Client: Here are the two sequences, each numbered sequentially along its chain.
The target, bacterial phosphinothricin N-acetyltransferase: MSDAIRLATVNDAAAICHIYNHYVLNTVISFEMEAVSADEMALRIEETLQQFPWLVYEADGRILGYAYASKWKVRKAYQHSVEGSVYLGQDSGGKGLGTLLYKALIAELAKQSVHAVLGGIVLPNPGSVALHEKLGFVKVAHLPQIGKKFDQWLDVGYWQLILQADETLTPSA
The starting binder, a nanobody: DVQLQESGGGLVQAGGSLRLSCAASGSLLDESQVGWWRQAPGKEREFVARILLNDIIFLADSVKGRFTISIDSAENTLALQMNRLKPEDTAVYYCFAYRRTRYWGQGTQVTVSS

Predicted complex (target, then binder):
């Protein structure tokens, strides 16, 4: 893990909210409709850390971005699949921080029994698409008009990375 | 399609070293995973080592501390340095690469005599 990347604690909730609530209130990137309080964010961080990593990029005492994983779906057959999320502060784009955070998240997930990582992207979003594809994710779904925000119907695409940590393999003929 | 070719296998005494190399027709740095599996006679294929996203390294417990995996970007080759070899390391070693499709080499035999 990079010297600037660490596990989140509940004390990071206010800084994480500051980043997240920009996306909630001003973009279609998050499907959240109302700003999240620091207390609610602290609970989300605590709950996530019981099962999956939540990472922050910290420089000079400031949180510049974060990444975390969450359960894909509740039925037991999905227990090895997660959704990954990466958010950057407004002044932190274009510096490769998304790549560093997502790579660190993937590295932590690959140490667990995680087989598949999914990223959901509200389309169009060329930056997020480029980030996922640079990291080896492959587009696996396009869900037209699956969400609505700011009185717009919005598409979501899904990109998937297979980690293959404990697979028995047979060579091609 | 990515074509993979292993080299560097052979016969070595226990305690010795070998370096396997895997040449690729396309850039190894463009793959999300590259690595090595092995198959001993009468056994299932087993994971040996891999590099995820060009810098995240995993080694099987049975080879930790003895094997090192690396990409030589100038030569566009994947290497497996195998030290302190044991008879239990005797196997056909396969190189693989994966991003959207998994590609395998044809394998190279490593035989470790006691």
Which part of the target does the binder cover?

Consultant: A mostly greasy surface with charged spots. Target helices supply K103, I106, A107, A110 and L135, strands supply V138 and Q160 to I162, and a loop runs from L163 to S172. The binder's CDR2 lies along the helices, with its D55 in a salt bridge to target K103. Its CDR3 reaches the strands and the loop, where binder R102 pairs with target E167. Structures and outcomes alike are computed from modelled interfaces, not measured, so whether any of these designs really binds is unknown.

Client: The starting design is the incumbent, then. Take a CDR3 mutant with Y98→K, R99→G and R102→Y. Does it leave the binder binding the target better or worse than the incumbent?

Consultant: Worse, by prediction, so the incumbent stays. Before the changes, Y98 packs against target I162, R99 lies near V138, and R102 holds its salt bridge to E167 while resting on L169. Afterwards the model gives none of the three new residues a dependable position. Glycine has no side chain to reach the target, which may be part of the cause, but the three changes can't be separated.

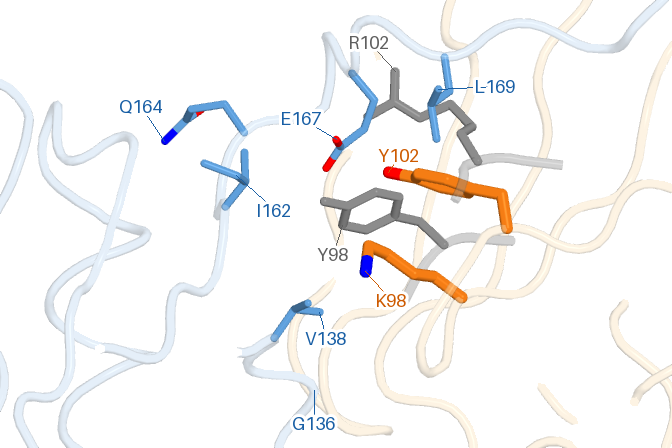
Binder changes Y98→K and R102→Y near target residues V138, I162, E167 and L169, with the old side chains in gray, the new ones in orange and the target in blue. Dashes in these pictures mark polar contacts in a single prediction; only those that persist from model to model count as bonds in the text.

Client: Assume I56→L in CDR2 were introduced alone. Is binding to the target predicted to drop?

Consultant: No, it's predicted to rise, and this mutant becomes the incumbent. Isoleucine at 56 packs on target A107, and leucine does the same. The two side chains are equally greasy and equal in size, differing only in where they branch, so the listed contacts don't explain the gain.

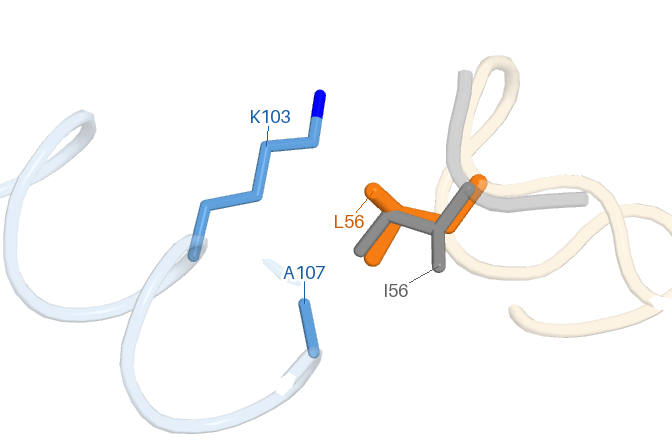
Binder change I56→L beside target residues K103 and A107.

Client: Now three tyrosines: Q33→Y in CDR1, with R50→Y and L53→Y in CDR2. What do they do to binding?

Consultant: They weaken it greatly, according to the prediction, and the incumbent is kept. Q33's side chain hydrogen-bonds to the backbone of target I162 and L163, and R50's to the backbone of L163. L53 packs among K103, I106, L135 and L161. No trustworthy placement emerges for any of the tyrosines. Three bulky rings may be hard to fit here, though which one does the harm is unresolved.

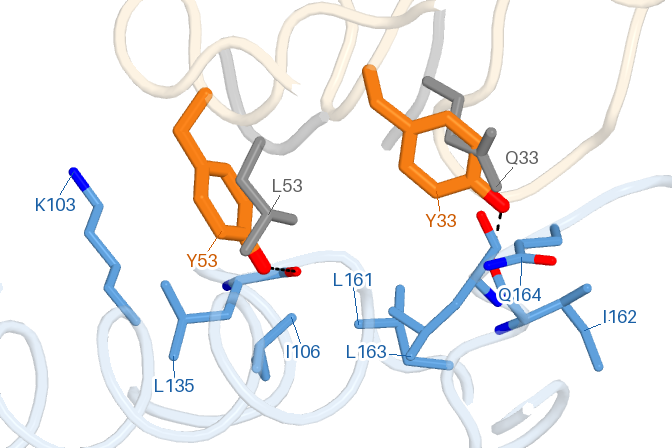
Binder changes Q33→Y and L53→Y, with target residues K103, I106, L135, I162 and L163 among those drawn.

Client: Next, Q33→L in CDR1 with Y98→R and R102→L in CDR3. Does this mutant weaken binding?

Consultant: No, it is predicted to strengthen it by a wide margin, and all three changes are carried forward. L33 gives up the hydrogen bonds of Q33 and packs on target A165 instead. R98 keeps the contact with I162. R102 was touching D166 in the incumbent, and L102 only grazes L169. Elsewhere, binder R50 gains a hydrogen bond to target Q164, S32 meets G136, and R45 moves from P171 to L169, while W37 loses E167. A greasy leucine plausibly suits A165 better than a polar glutamine, but the gain belongs to the set.

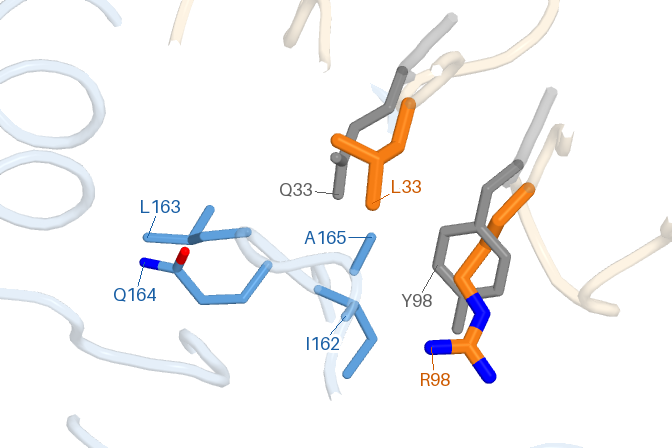
Binder changes Q33→L and Y98→R near target residues I162, L163, Q164 and A165.

Client: Against that new incumbent, try R50→S, L53→D and D55→W, all in CDR2. Better or worse?

Consultant: Much worse, the prediction says, so nothing carries over. R50 has been hydrogen-bonding to the L163 backbone and to Q164, L53 packing on K103, I106, L135 and L161, and D55 pairing with K103. The replacements have no well-defined position. Aspartate at 53 would set a charge against greasy I106, L135 and L161, a likely penalty, although its share can't be measured here.

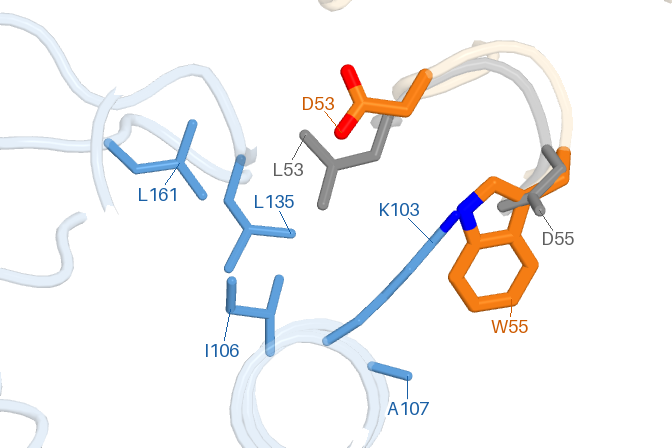
Binder changes L53→D and D55→W, laid onto the earlier design's pose, near target residues K103, I106, A107, L135 and L161.

Client: Assume F58→V in CDR2 were introduced with F96→W and R100→E in CDR3. Is binding predicted to drop?

Consultant: Yes, predicted to drop sharply, and the incumbent holds its place. F58 packs on target A110 and F96 on A165, while R100 packs on V138 and hydrogen-bonds to the backbone of K139. All of that becomes uncertain in the mutant. Valine is smaller than phenylalanine and probably covers A110 less well, but the other two changes may matter as much.

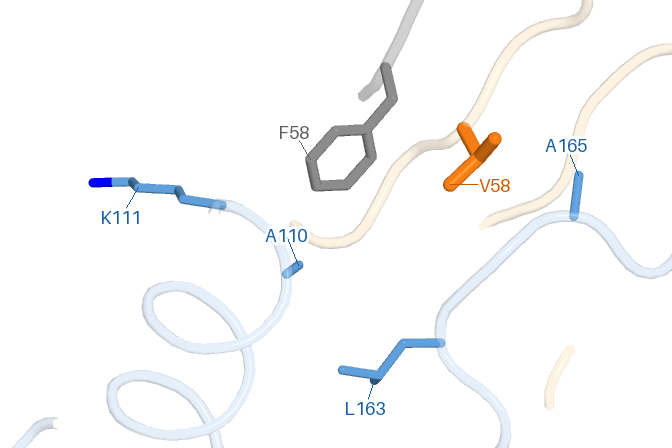
Binder change F58→V near target residues A110, K111, L163 and A165.

Client: What does D55→Y in CDR2, paired with F96→L in CDR3, do to binding?

Consultant: It weakens it badly, by prediction, and is dropped. This time the interface can still be read. L96 stays on target A165 as F96 did. Y55 rests on K103 but no longer forms the salt bridge, and neighbouring L53 loses its own contact with K103. The missing negative charge is the likelier cause, without being proven.

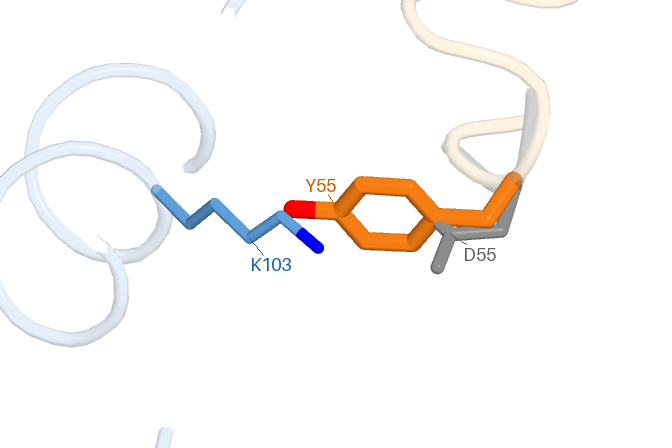
Binder change D55→Y beside target residue K103.

Client: Does L33→N in CDR1, together with L56→F in CDR2, weaken binding?

Consultant: Yes, a large loss is predicted, and the incumbent remains. L33 packs on target A165 and L56 on A107, and neither replacement can be placed with any certainty. Asparagine is polar where leucine was greasy, which may suit A165 poorly. The ring at 56 is a second suspect.

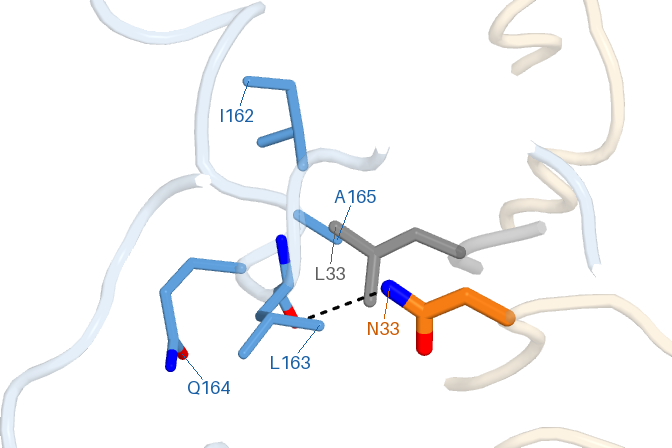
Binder change L33→N near target residues I162, L163, Q164 and A165.

Client: Then S32→H in CDR1 with R50→L in CDR2. Better or worse than the incumbent?

Consultant: Far worse, as predicted, so both are set aside. S32 touches target G136. R50 hydrogen-bonds to the L163 backbone and to Q164. The mutant shows no reliable contact from either position. Leucine's side chain cannot hydrogen-bond, a plausible reason for much of the loss, though histidine's part is unknown.

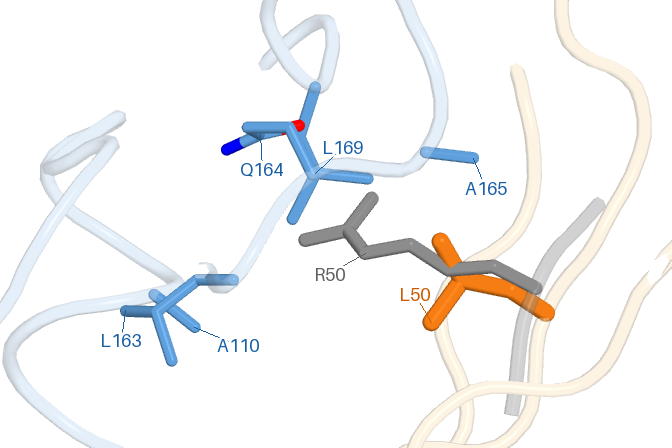
Binder change R50→L near target residues A110, L163, Q164, A165 and L169.

Client: Assume L56→I and R98→Y were introduced, returning two positions to their starting residues. Is binding predicted to drop?

Consultant: Yes, predicted to drop, though less severely than in the last few mutants, and the incumbent keeps L56 and R98. I56 still packs on target A107. Y98 keeps I162 and adds L169, and L33 picks up I162. Against that, R50 loses its hydrogen bond to Q164, R100 loses the one to the K139 backbone, and R45 loses L169. The loss at R50 may outweigh the added packing, but the two changes are not separated.

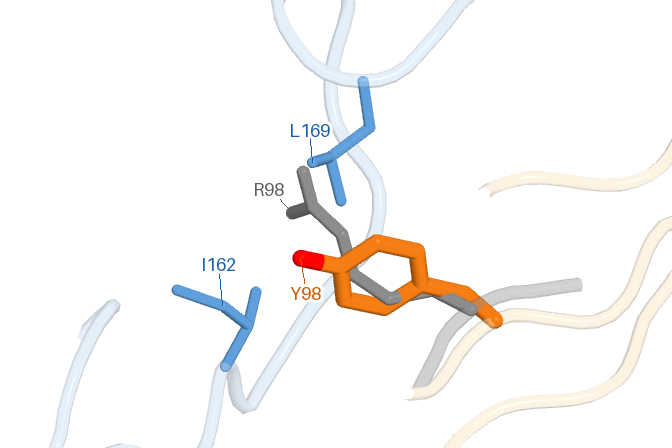
Binder change R98→Y near target residues I162 and L169.

Client: What do L53→P in CDR2 and F96→H with L102→V in CDR3 do to binding?

Consultant: They weaken it heavily in the prediction, and the incumbent stands. L53 packs on target K103, I106, L135 and L161, F96 packs on A165, and L102 is only close to L169. No clear arrangement replaces these. Proline is shorter and more rigid than leucine, so it probably fills the greasy patch less well, but the blame is shared three ways.

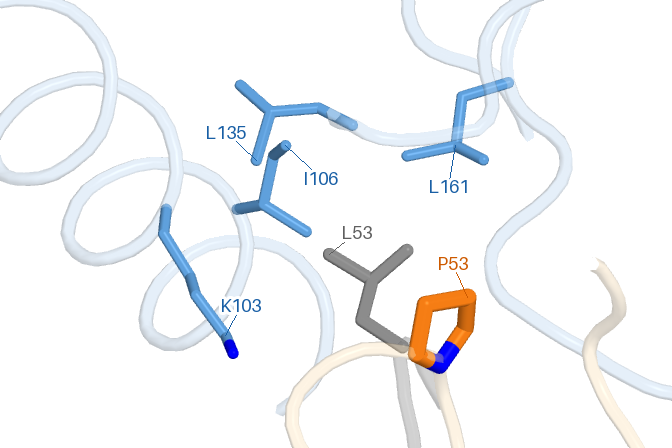
Binder change L53→P, laid onto the earlier design's pose, near target residues K103, I106, L135 and L161.

Client: Does R50→S with L52→G, both in CDR2, weaken binding?

Consultant: Yes, very much so, by prediction, and neither is kept. R50 supplies the hydrogen bonds to the L163 backbone and Q164, and L52 packs on L163. In the mutant both contacts are in doubt. Each change cuts a side chain short, so neither new residue is likely to reach what the old one reached.

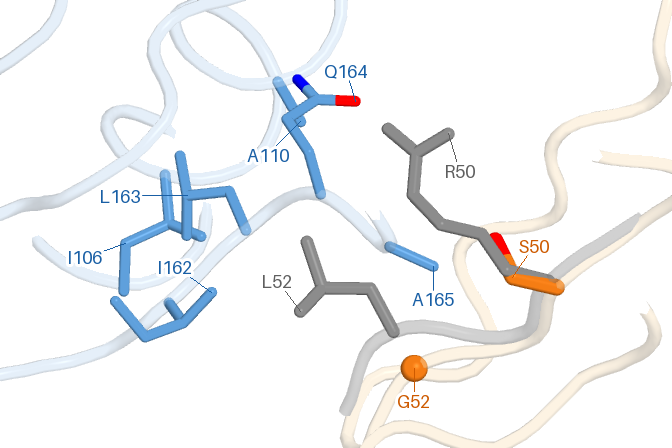
Binder changes R50→S and L52→G, laid onto the earlier design's pose, near target residues I106, A110, L163 and Q164.

Client: Take N54→L in CDR2 with R100→L in CDR3. Better or worse?

Consultant: Better, the prediction says, and this mutant is the new incumbent. Position 54 has no steady target contact before or after. R100 gives up its hydrogen bond to the K139 backbone, and L100 packs on target V138, Q160 and I162. R50 gains a hydrogen bond to the A110 backbone, R98 gains one to the Q164 backbone, and L102 now packs on A165. R99 loses its contacts with E133 and G136. Greasy leucine plausibly suits V138 and I162, but a contribution from L54 can't be excluded.

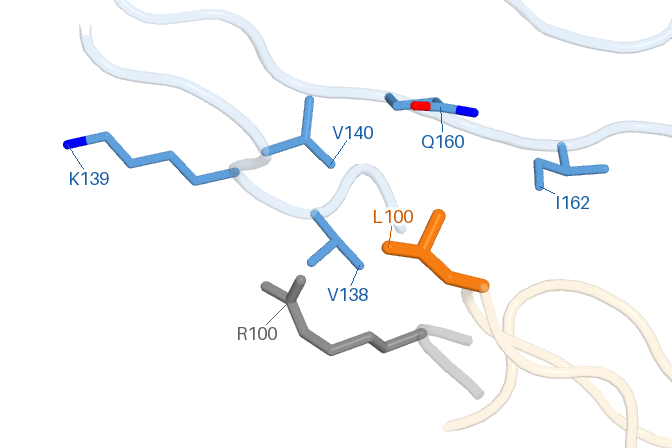
Binder change R100→L near target residues V138, K139, V140, Q160 and I162.

Client: Assume L52→W, D55→E and L56→Y were introduced into CDR2. Is binding predicted to drop?

Consultant: Yes, and steeply, so the incumbent is unchanged. L52 packs on target I106 and L163, D55 pairs with K103, and L56 packs on K103 and A107. No position for the new residues can be trusted. Glutamate keeps the negative charge, so loss of charge is not the explanation. The bulk of the two rings is a reasonable suspicion, no more.

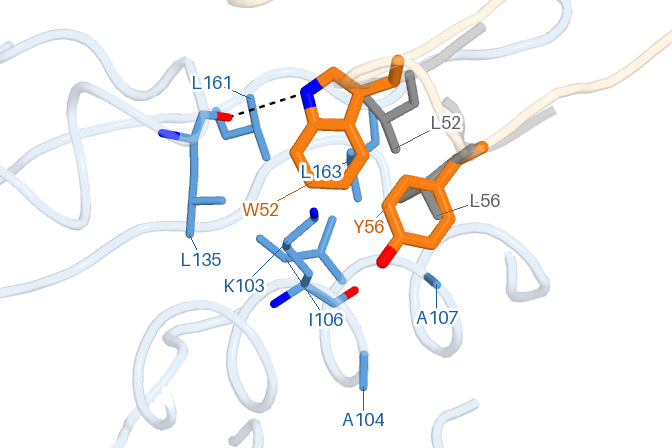
Binder changes L52→W and L56→Y, with target residues K103, I106, A107 and L163 among those drawn.

Client: What does R98→F in CDR3, on its own, do to binding?

Consultant: It weakens it greatly, by prediction, and R98 stays. Being a single change, it carries the whole loss. R98 packs on target I162, hydrogen-bonds to the Q164 backbone and forms a salt bridge with E167. Phenylalanine has no charge to offer E167, which probably explains much of the drop. Its own placement is unclear.

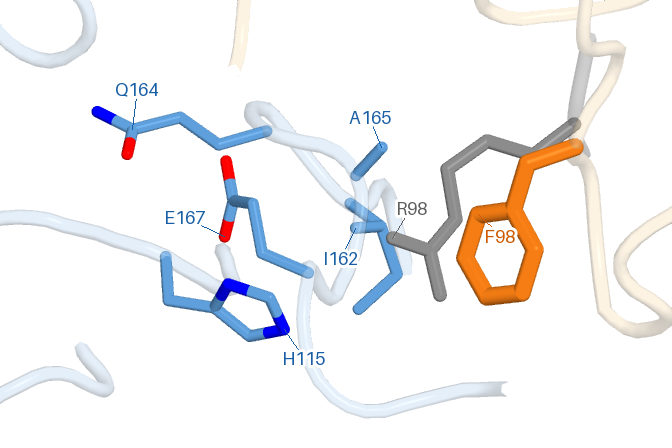
Binder change R98→F near target residues H115, I162, Q164, A165 and E167.

Client: Does F58→D in CDR2, with R99→L in CDR3, weaken binding?

Consultant: Yes, a large drop is predicted, and the incumbent goes on as before. F58 packs on target A110 and R99 on V138. Neither contact can be confirmed in the mutant. Swapping a greasy ring for a small charged group probably suits A110 badly, while the effect of L99 stays hidden behind it.

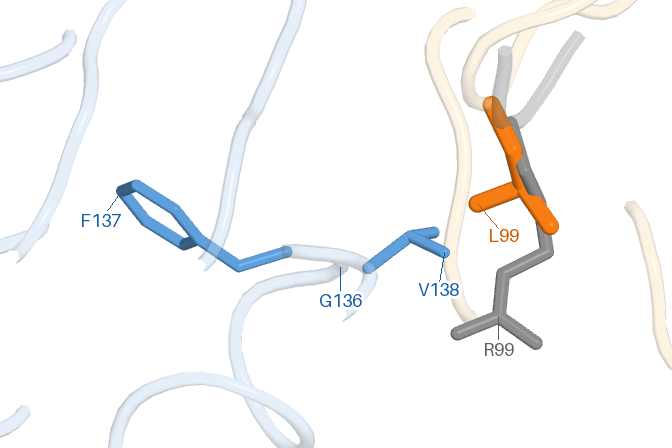
Binder change R99→L near target residues G136, F137 and V138.

Client: Now L56→V in CDR2 with L100→G in CDR3. Better or worse?

Consultant: Far worse, by prediction, and both leucines are retained. V56 keeps target A107 but loses K103. G100 is left with a faint touch on V138, where L100 also covered Q160 and I162. R50 loses the A110 backbone, L53 loses L161, and R99 loses V138. Glycine's missing side chain fits that thinning in CDR3, although V56 may add to the loss.

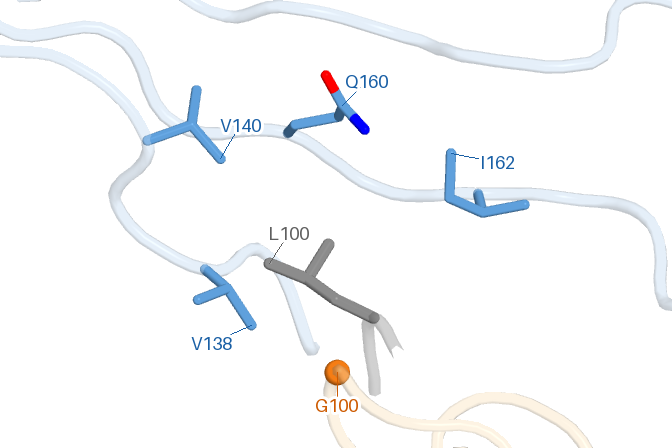
Binder change L100→G near target residues V138, V140, Q160 and I162.

Client: Assume F58→I in CDR2 and R99→M in CDR3 were introduced. Is binding predicted to drop?

Consultant: Yes, predicted to drop a great deal, so the incumbent survives. M99 still packs on target V138, but I58 hardly meets A110. R50 loses its hydrogen bonds to Q164 and to the backbones of A110 and L163, while R45 gains T168. The loss of R50's bonds is the likeliest reason, and which change causes it is not shown.

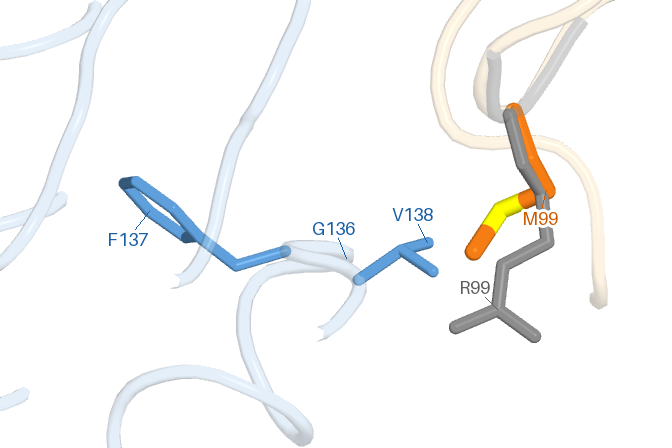
Binder change R99→M near target residues G136, F137 and V138.

Client: Which design is the best overall?

Consultant: The incumbent with Q33→L, N54→L, I56→L, Y98→R, R100→L and R102→L. It is predicted to bind far better than the starting design.
The best design: DVQLQESGGGLVQAGGSLRLSCAASGSLLDESLVGWWRQAPGKEREFVARILLLDLIFLADSVKGRFTISIDSAENTLALQMNRLKPEDTAVYYCFARRLTLYWGQGTQVTVSS

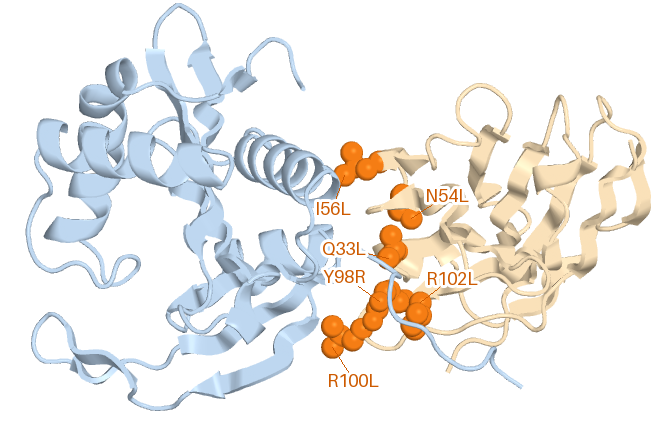
The whole complex, with the target in pale blue, the binder in pale orange and the side chains that differ from the start as orange spheres.

Client: So what does this target want from a binder?

Consultant: The predictions favor greasy side chains of the right size over the greasy surface, with a few charged ones placed to meet partners. In CDR2, keep leucine at 52 and 53, facing target I106, L135, L161 and L163, and phenylalanine at 58 on A110. Every replacement tried there fares far worse, though always alongside other changes. Leucine at 56 has firmer support, since I56→L helps on its own.

Keep D55 for target K103. Even glutamate appears only in a losing set, so charge alone may not be enough. Keep R50, whose side chain hydrogen-bonds to Q164 and to the backbones of A110 and L163. Tyrosine, serine and leucine there all come with large predicted losses.

In CDR1, leucine at 33 suits A165 better than polar or bulky choices appear to. In CDR3, R98 is the clearest case: it meets I162, Q164 and E167, and phenylalanine alone undoes much of the predicted binding. Leucine at 100 covers V138, Q160 and I162, and leucine at 102 reaches A165, E167 and L169, both favored as parts of winning sets. F96 on A165 and R99 on V138 are best left alone, with less certainty, because neither was tested singly.

Avoid glycine or serine where a side chain must reach the target, acids against the greasy patch, and extra aromatic rings in CDR2. Most of these changes came in groups, so single changes would be the fairest next test of each lesson.